# Side-chain swaps in a minibinder against a Cohnella nucleotidyltransferase domain-containing protein

The target is a nucleotidyltransferase domain-containing protein from Cohnella.

Target sequence: MGIEKVPQEIRDKLQKLFNEYGLNEGYLYVDLSSGDVELRTNKASPEDLRLAKIIAGIYAERDPENIEKIVLFGSRARGDSGASSDFDILILVQEDSKDIRSNIRAGRRHSSKFPIVDLDLIICTDEDFKKSKIYESVLKEGILLYQRGN

Starting binder sequence: SNKKYAIEVIDGDRVTRKEFDTEDELFDELARVIKDSIRKRKNRTVMLYFADGTAYILYLEIIGNDLFISFKKL

Predicted starting complex, target first:
């Protein structure tokens, strides 16, 4: 599915949404490199998602061969956050170590474009994620921000 | 017919408005606006007006290779 069909796909999805589902708000996310179009409703606000994507991009550059996925979860992902709520970010890595975590966390101080937000950053392997207390909530409400290999 | 569909495209300080007799014509014009925004890599605010009085505001935002189309019913 090439990029040339993306405007028509967006048009068709919006027309269906407005006529059949009566949604009051939401957004479509489009990956312009692949042409994939994704509907997201009543979850993260467009502003929160935009900020989360910036954060994810900065962290992804720190360890691009090792970071597999970056996910927004918690109240910002659910759409029920207040202004002071943390951005809860999960970074899934292939390999985890003290040095790897330190390098990834340094992304915040190495970028002048890093948003000024309260951040709760969790870095772990998929195996540790599956054993963690956040596993079910991320499965239910998590929003994929970045995936290696796209 | 009592034309009742309209699109307004806000591009900086310019606002263009087009009116249509049918919903399909409205959405066809929306597709053209989206295509133009992608090609020019230009953010746009778009108002859609339906015959029954329903209206939506859309924000077209391009960041890198990501396009966000936020919508809200007015």
């Amino acid at each position: 599915m090439g990029i040339e069909k993306v405007p028509q796909e967006i048009r068709d999805k919006l027309q269906k949404l407005f006529n059949e589902y009566g949604l009051n708000e939401g957004y479509l996310y489009v990956d312009l490199s692949s042409g994939d179009v994704e509907l997201r409703t009543n979850k993260a606000s467009p502003e929160d998602l935009r900020l989360a994507k910036i954060i994810a991009g900065i962290y992804a550059e720190r360890d691009p061969e090792n970071i597999e996925k970056i996910v927004l979860f918690g109240s910002r992902a659910r759409g029920d956050s207040g202004a002071s709520s943390d951005f809860d970010i999960l970074i899934l890595v292939q390999e985890d170590s003290k040095d790897i975590r330190s390098n990834i966390r340094a992304g915040r101080r190495h970028s002048s474009k890093f948003p000024i937000v309260d951040l709760d950053l969790i870095i772990c392997t998929d195996e540790d994620f599956k054993k963690s207390k956040i596993y079910e909530s991320v499965l239910k409400e998590g929003i994929l921000l970045y995936q290696r290999g796209n | 017919s009592n034309k009742k569909y309209a699109i307004e495209v806000i591009d900086g300080d310019r606002v263009t408005r087009k009116e249509f007799d049918t919903e399909d014509e409205l959405f066809d014009e929306l597709a053209r606006v989206i295509k133009d925004s992608i090609r020019k890599r230009k953010n746009r605010t778009v108002m859609l007006y339906f015959a029954d009085g329903t209206a939506y505001i859309l924000y077209l935002e391009i960041i890198g290779n990501d396009l966000f189309i936020s919508f809200k019913k007015l």

All structures are computer predictions, and changes in binding are scored on those models rather than measured experimentally.

## 1. Positions 56 and 71

The first step swaps Y to W at position 56, in binder strand 4, and F to V at position 71, in strand 5. Y56 touches target F18, while F71 spreads across a target patch that includes L17, F18, L23 and L39.

The variant ranks higher than the start and becomes the incumbent. Both new side chains meet target L14 and F18, and V71 keeps the backbone hydrogen bond to target G26. The larger ring and smaller valine may fit this hydrophobic patch better as a pair.

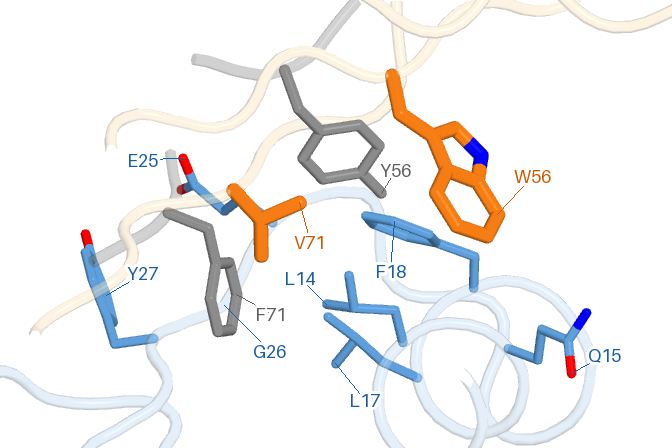
Y to W at position 56 and F to V at position 71 near target L14, F18 and G26, with old side chains gray, new ones orange and target residues blue. In every panel, a dashed line is a polar contact in that particular model; some don't hold up in repeat predictions, and the text doesn't count them.

## 2. Positions 34 and 38

Binder helix 1 receives I to K at position 34 and I to V at position 38. I34 rests against target P7 and I10, and I38 against target L32.

The result is a large predicted loss. V38 still reaches L32, but K34 trades its former partners for target V6. A charged side chain probably suits this nonpolar surface poorly, although neither swap is tested alone.

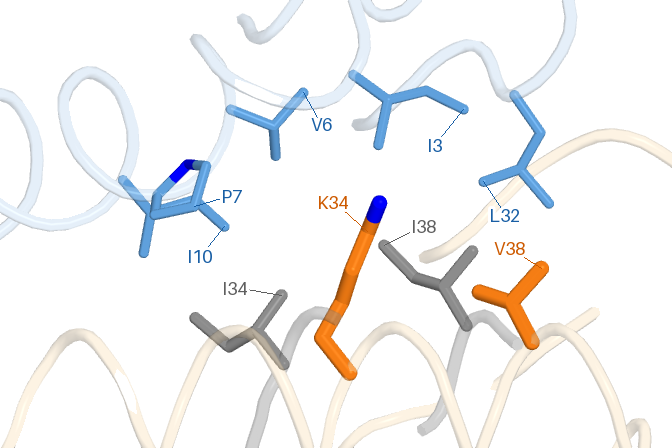
I to K at position 34 and I to V at position 38, with target V6, P7, I10 and L32.

## 3. Positions 27 and 70

The swaps are F to I at position 27, in helix 1, and S to N at position 70, in strand 5. Binder F27 lies against target R11, and binder S70 against target Y27.

This design ranks far lower than the incumbent. I27 touches target R11, Q15 and F18, and N70 stays on Y27. These contacts do not explain the drop, though elsewhere binder K35 loses its salt bridge to target E4.

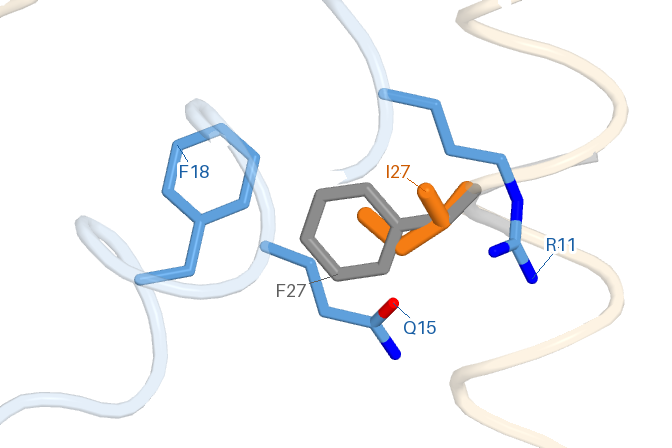
F to I at position 27 near target R11, Q15 and F18, with the old binder overlaid on the new pose.

## 4. Positions 23, 66 and 67

This step combines E to Q at position 23, D to L at position 66 and L to V at position 67. E23, in helix 1, forms a salt bridge with target R11. In strand 5, D66 pairs with target K53, and L67 contacts target V30 and L32.

The variant is predicted to bind worse. Q23 hydrogen-bonds to target N19, L66 meets target D31, L49 and K53, and V67 keeps the leucine's partners. The new contacts may not repay the lost salt bridges.

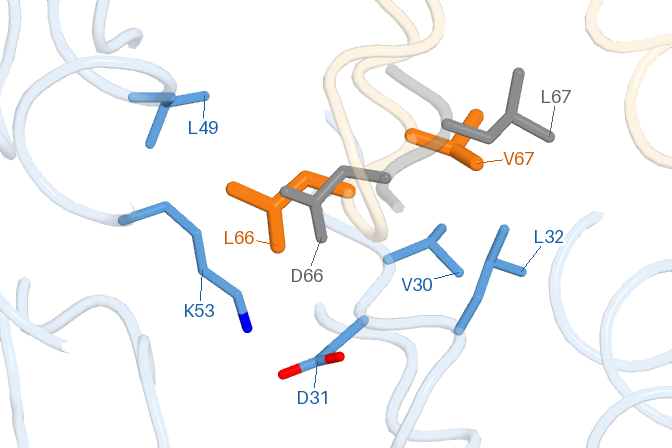
D to L at position 66 and L to V at position 67, with target V30, D31, L32, L49 and K53.

## 5. Positions 35, 68 and 72

The binder takes K to M at position 35, F to Y at position 68 and K to V at position 72. Helix residue K35 pairs with target E4 and touches P7. On strand 5, F68 contacts target Y29, P46 and L49, and K72 contacts target E25.

By the score, the design is far inferior. M35 meets target I3 and P7, Y68 target Y27 and Y29, and V72 target L139. Removing lysines beside acidic target residues may contribute, as may the shifted aromatic contacts.

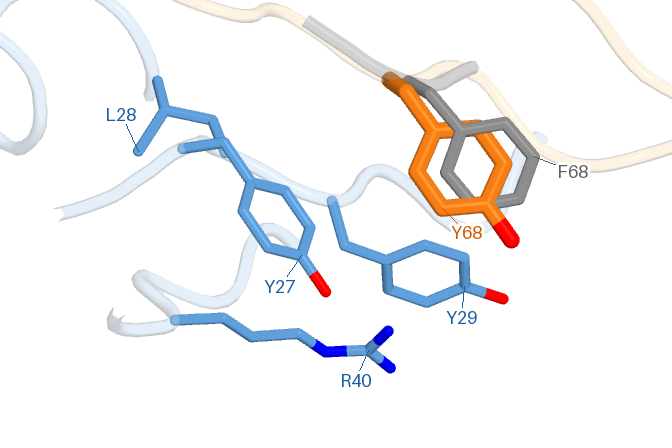
F to Y at position 68 near target Y27 and Y29, with the old binder overlaid on the new pose.

## 6. Positions 66, 69 and 73

Strand 5 receives D to S at position 66, I to K at position 69 and K to Y at position 73. D66 pairs with target K53, I69 sits against target I10 and L28, and K73 against target F18 and N24.

A large predicted loss follows, and the binder docks differently. Its K69 has no stable partner, while S66 only grazes target D31 and Y73 grazes target K69 and L144. A charge at the hydrophobic site of binder I69 plausibly disrupts the pairing between binder and target strands.

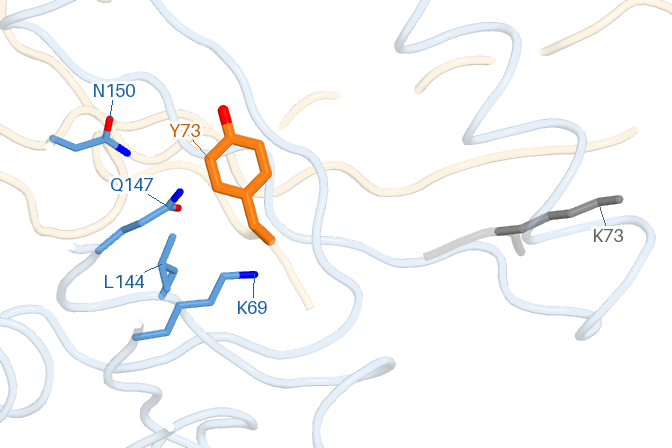
K to Y at position 73 near target K69 and L144, with the old binder overlaid on the new pose.

## 7. Positions 27, 61 and 66

Here the swaps are F to S at position 27, E to F at position 61 and D to Y at position 66. F27 contacts target R11, E61 in strand 4 brushes target P46, and D66 lies near target D31 and K53.

The variant ranks about level, and the incumbent stays. S27 makes a backbone hydrogen bond with R11, Y66 touches D31, and F61 finds no lasting contact. Binder E23 and D24 lose their salt bridges to R11, a cost perhaps offset by relieving charge repulsion near D31.

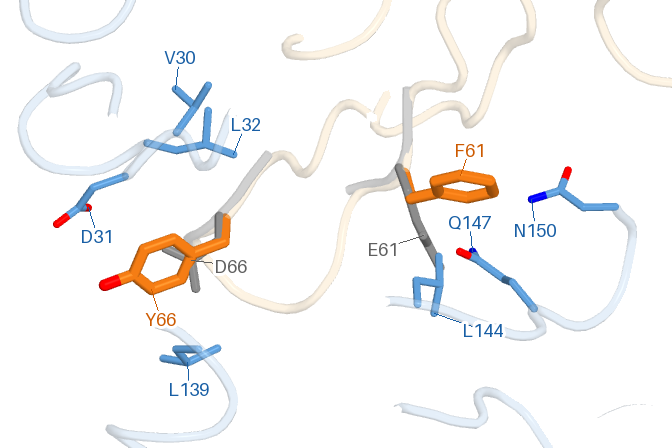
D to Y at position 66 and E to F at position 61, with target D31, L32, L139 and L144 and the old binder overlaid on the new pose.

## 8. Positions 35 and 72

Charges are reversed by K to E at position 35 and K to E at position 72. The lysines sit beside target E4 and E25, respectively.

Predicted binding is much worse. E35 only skims target G2 and I3, and E72 moves to target L23. Repulsion from the target glutamates is a likely cause.

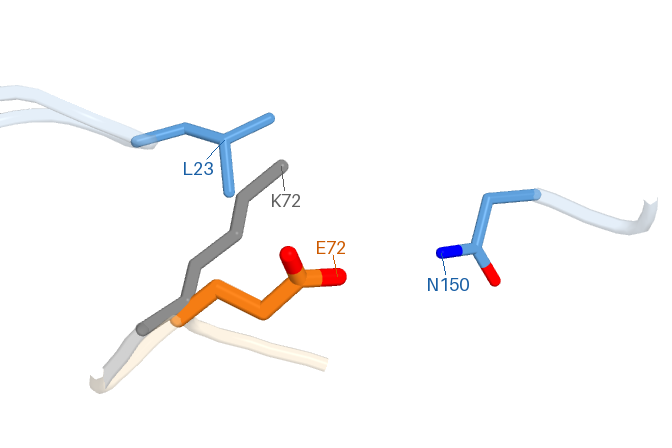
K to E at position 72 with target L23 and N150, the old binder overlaid on the new pose.

## 9. Positions 34, 61 and 67

This step makes I to L at position 34, E to D at position 61 and L to P at position 67. I34 contacts target P7 and I10, E61 brushes target P46, and L67 lies against target V30 and L32.

The design ranks far lower. L34 loses I10, and D61 has no consistent partner. P67 keeps a backbone hydrogen bond to V30 but nestles only against L32, while binder N65 loses its hydrogen bonds to target L32 and S33. Proline, which lacks an amide hydrogen, probably distorts this end of the strand.

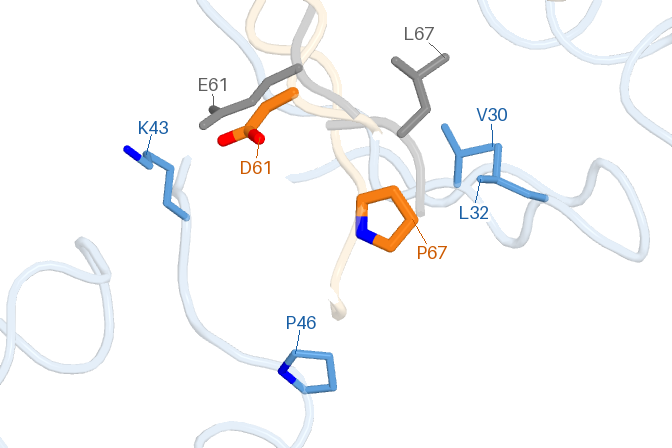
L to P at position 67 and E to D at position 61, with target V30, L32, K43 and P46.

## 10. Positions 56, 70 and 71

The swaps are W to Y at position 56, S to G at position 70 and V to F at position 71. W56 and V71 share target L14 and F18, and S70 touches target Y27.

The variant is inferior by the score. Y56 loses L14, G70 makes only glancing contact, and F71 regains its broad footprint. This reversal agrees with step 1 that more contacts need not mean a better fit, although glycine may also loosen the strand.

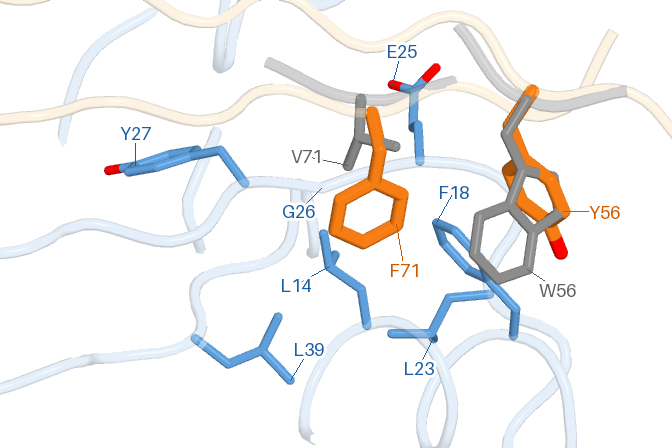
W to Y at position 56 and V to F at position 71 near target L14, F18 and L23, with the old binder overlaid on the new pose.

## 11. Positions 58 and 65

Next come L to E at position 58, in strand 4, and N to Y at position 65, in the following loop. L58 touches target L14, and N65 hydrogen-bonds to target L32 and S33.

The predicted loss is large. The binder cannot be placed reliably, so its new contacts are unknown. A carboxylate facing nonpolar L14, or a bulky ring in the loop, could be responsible.

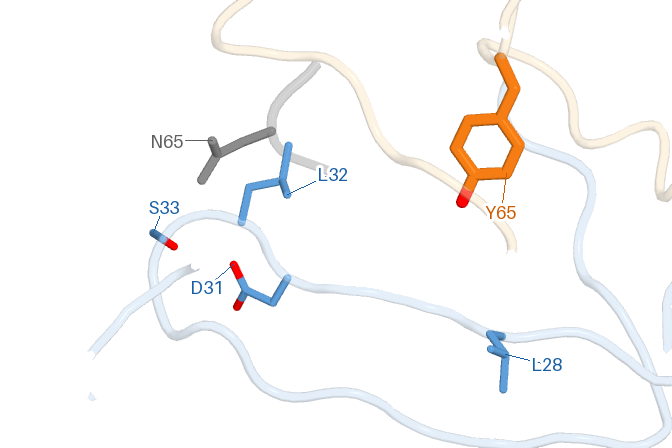
N to Y at position 65 near target D31, L32 and S33, with the variant overlaid on the earlier pose.

## 12. Positions 67 and 68

Strand 5 takes L to Y at position 67 and F to Y at position 68. L67 contacts target V30 and L32, and F68 target Y29, P46 and L49.

This variant is predicted to bind much worse. Y67 keeps the same partners, Y68 retains only Y29, and binder N65 loses its bond to target S33. Added bulk and hydroxyl groups may fit poorly along this stretch.

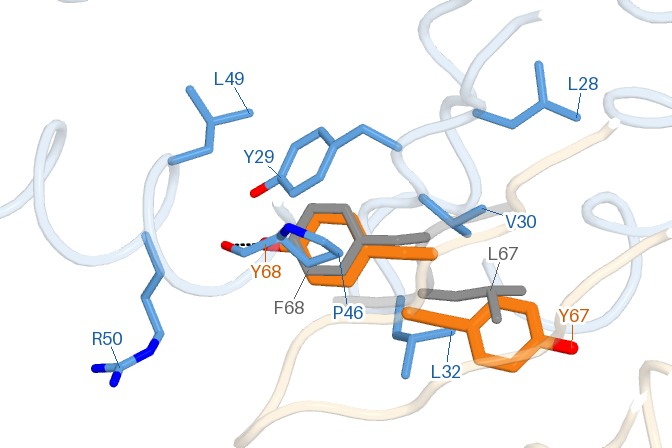
L to Y at position 67 and F to Y at position 68, with target Y29, V30, L32, P46 and L49.

## 13. Positions 24, 27 and 63

The step joins D to H at position 24, F to Q at position 27 and I to V at position 63. In helix 1, D24 forms a salt bridge with target R11, which F27 also touches. I63, in strand 4, meets target P46.

The design is far inferior by the score. H24 has no persistent contact, Q27 stays on R11, and V63 reaches target P46 and R50. The lost salt bridge is an incomplete explanation, since step 7 loses it without a net penalty.

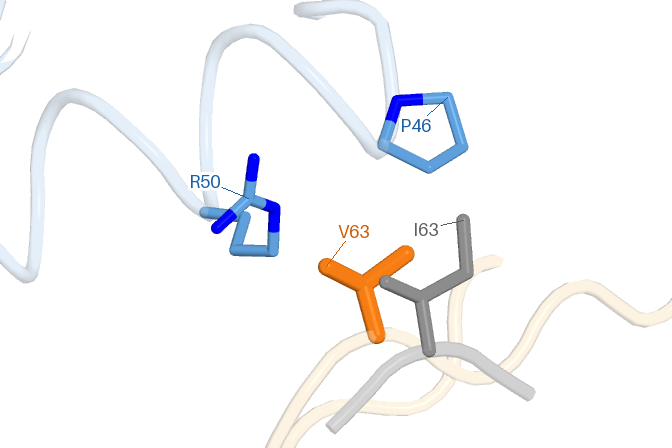
I to V at position 63, with target P46 and R50.

## 14. Positions 31, 68 and 73

The swaps are A to S at position 31, F to N at position 68 and K to R at position 73. Helix residue A31 touches target P7. On strand 5, F68 contacts target Y29, P46 and L49, and K73 target F18 and N24.

A predicted gain makes this the incumbent, carrying these swaps forward with W56 and V71. S31 stays on P7, and N68 keeps only Y29. R73 adds hydrogen bonds to N24 and the backbone of F18. Its guanidinium group may secure the strand's end, but its contribution is not isolated.

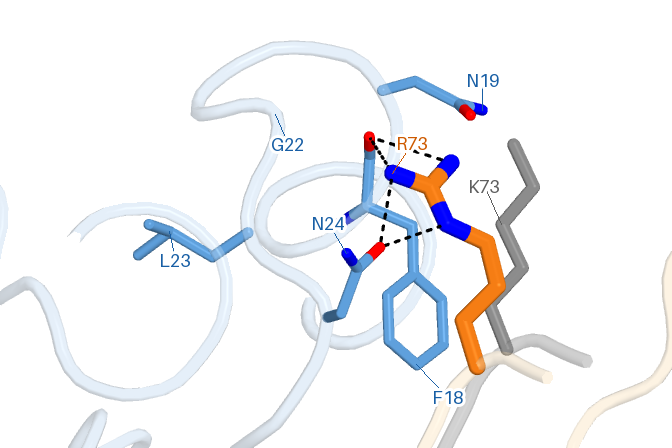
K to R at position 73, with target F18, N19, G22, L23 and N24.

## 15. Positions 27, 35 and 69

The new incumbent receives F to Y at position 27, K to L at position 35 and I to V at position 69. F27 touches target R11, K35 target E4 and P7, and I69 target I10 and L28.

Predicted binding is essentially unchanged, and the swaps are not kept. Binder Y27 stays on R11, L35 lies against target I3, E4 and P7, and V69 keeps L28 but loses I10. Leucine's nonpolar contacts may compensate for the missing salt bridge to E4.

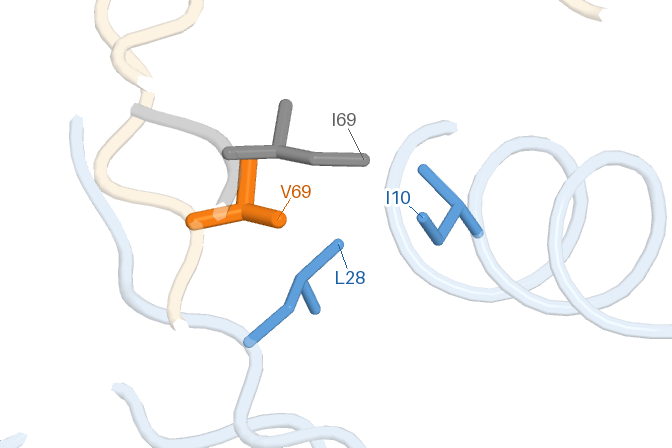
I to V at position 69, with target I10 and L28.

## 16. Positions 58, 69 and 73

This step introduces L to Q at position 58, I to P at position 69 and R to A at position 73. L58 touches target L14, I69 pairs its backbone with target L28, and R73 bonds to target F18 and N24.

The variant ranks far lower, with no trustworthy docking from which to read contacts. Proline probably interrupts strand pairing, while the other swaps remove a hydrophobic side chain and hydrogen-bond donors.

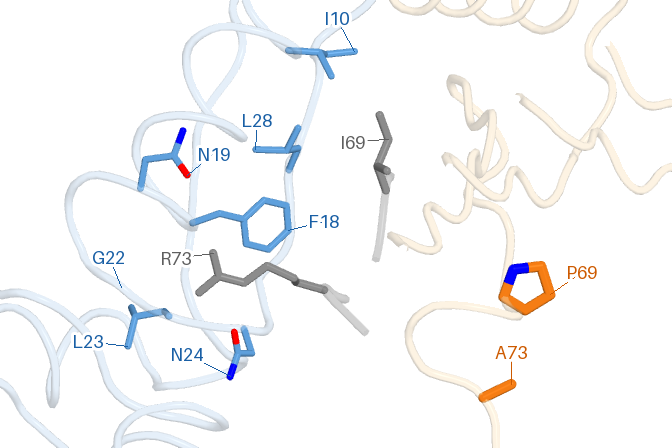
I to P at position 69 and R to A at position 73 near target I10, F18, N24 and L28, with the variant overlaid on the earlier pose.

## 17. Positions 23 and 72

The swaps are E to K at position 23 and K to P at position 72. E23 pairs with target R11, and K72 lies against target E25.

The outcome is a large predicted loss, and the binder's placement is uncertain. Lysine may be repelled by R11, and proline may deform strand 5.

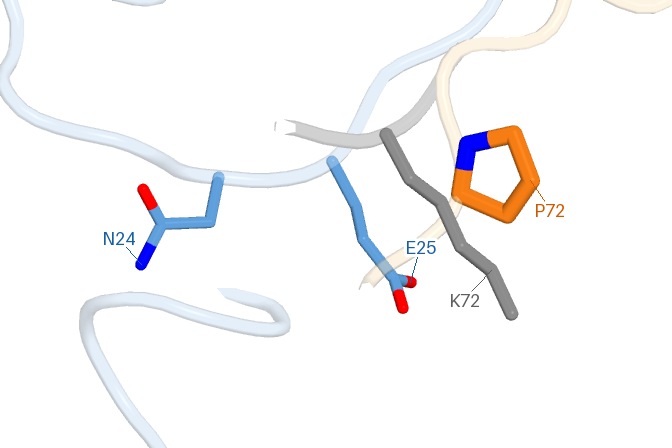
K to P at position 72 near target N24 and E25, with the variant overlaid on the earlier pose.

## What the predictions favor

The best design is the incumbent from step 14, carrying S31, W56, N68, V71 and R73. It ranks far higher than the start, and its interface is predicted with confidence.

Final binder sequence: SNKKYAIEVIDGDRVTRKEFDTEDELFDELSRVIKDSIRKRKNRTVMLYFADGTAWILYLEIIGNDLNISVKRL

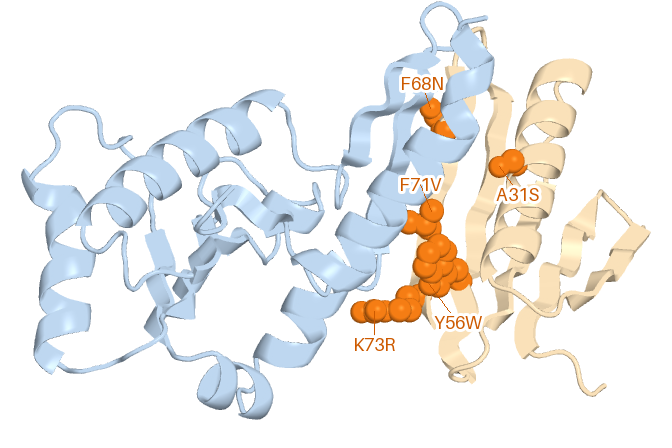
The final complex, with the target pale blue, the binder pale orange and side chains that differ from the start as orange spheres.

The predictions favor a binder strand that extends the target's sheet, with backbone hydrogen bonds from binder positions 65, 67, 69, 71 and 73 to target L32, V30, L28, G26 and N24, respectively. Because swaps always come in groups, individual side-chain preferences remain inferences. Aliphatic residues suit binder positions 67, 69 and 71, with W56 and L58 helping to cover the target's L14 and F18 patch. Arginine at 73 offers extra hydrogen bonds at the strand's end.

On the binder helix, the favored arrangement has isoleucines at 34 and 38 against the nonpolar target surface of I3, P7, I10 and L32, and acids at 23 and 24 facing target R11. Binder positions 27, 35 and 66 accept other residues in some combinations, and 68 need not be aromatic. The predictions argue against proline in the pairing strand, charges at hydrophobic binder positions 34, 58 and 69, replacement of binder K72, and like charges opposite target E4, R11 or E25.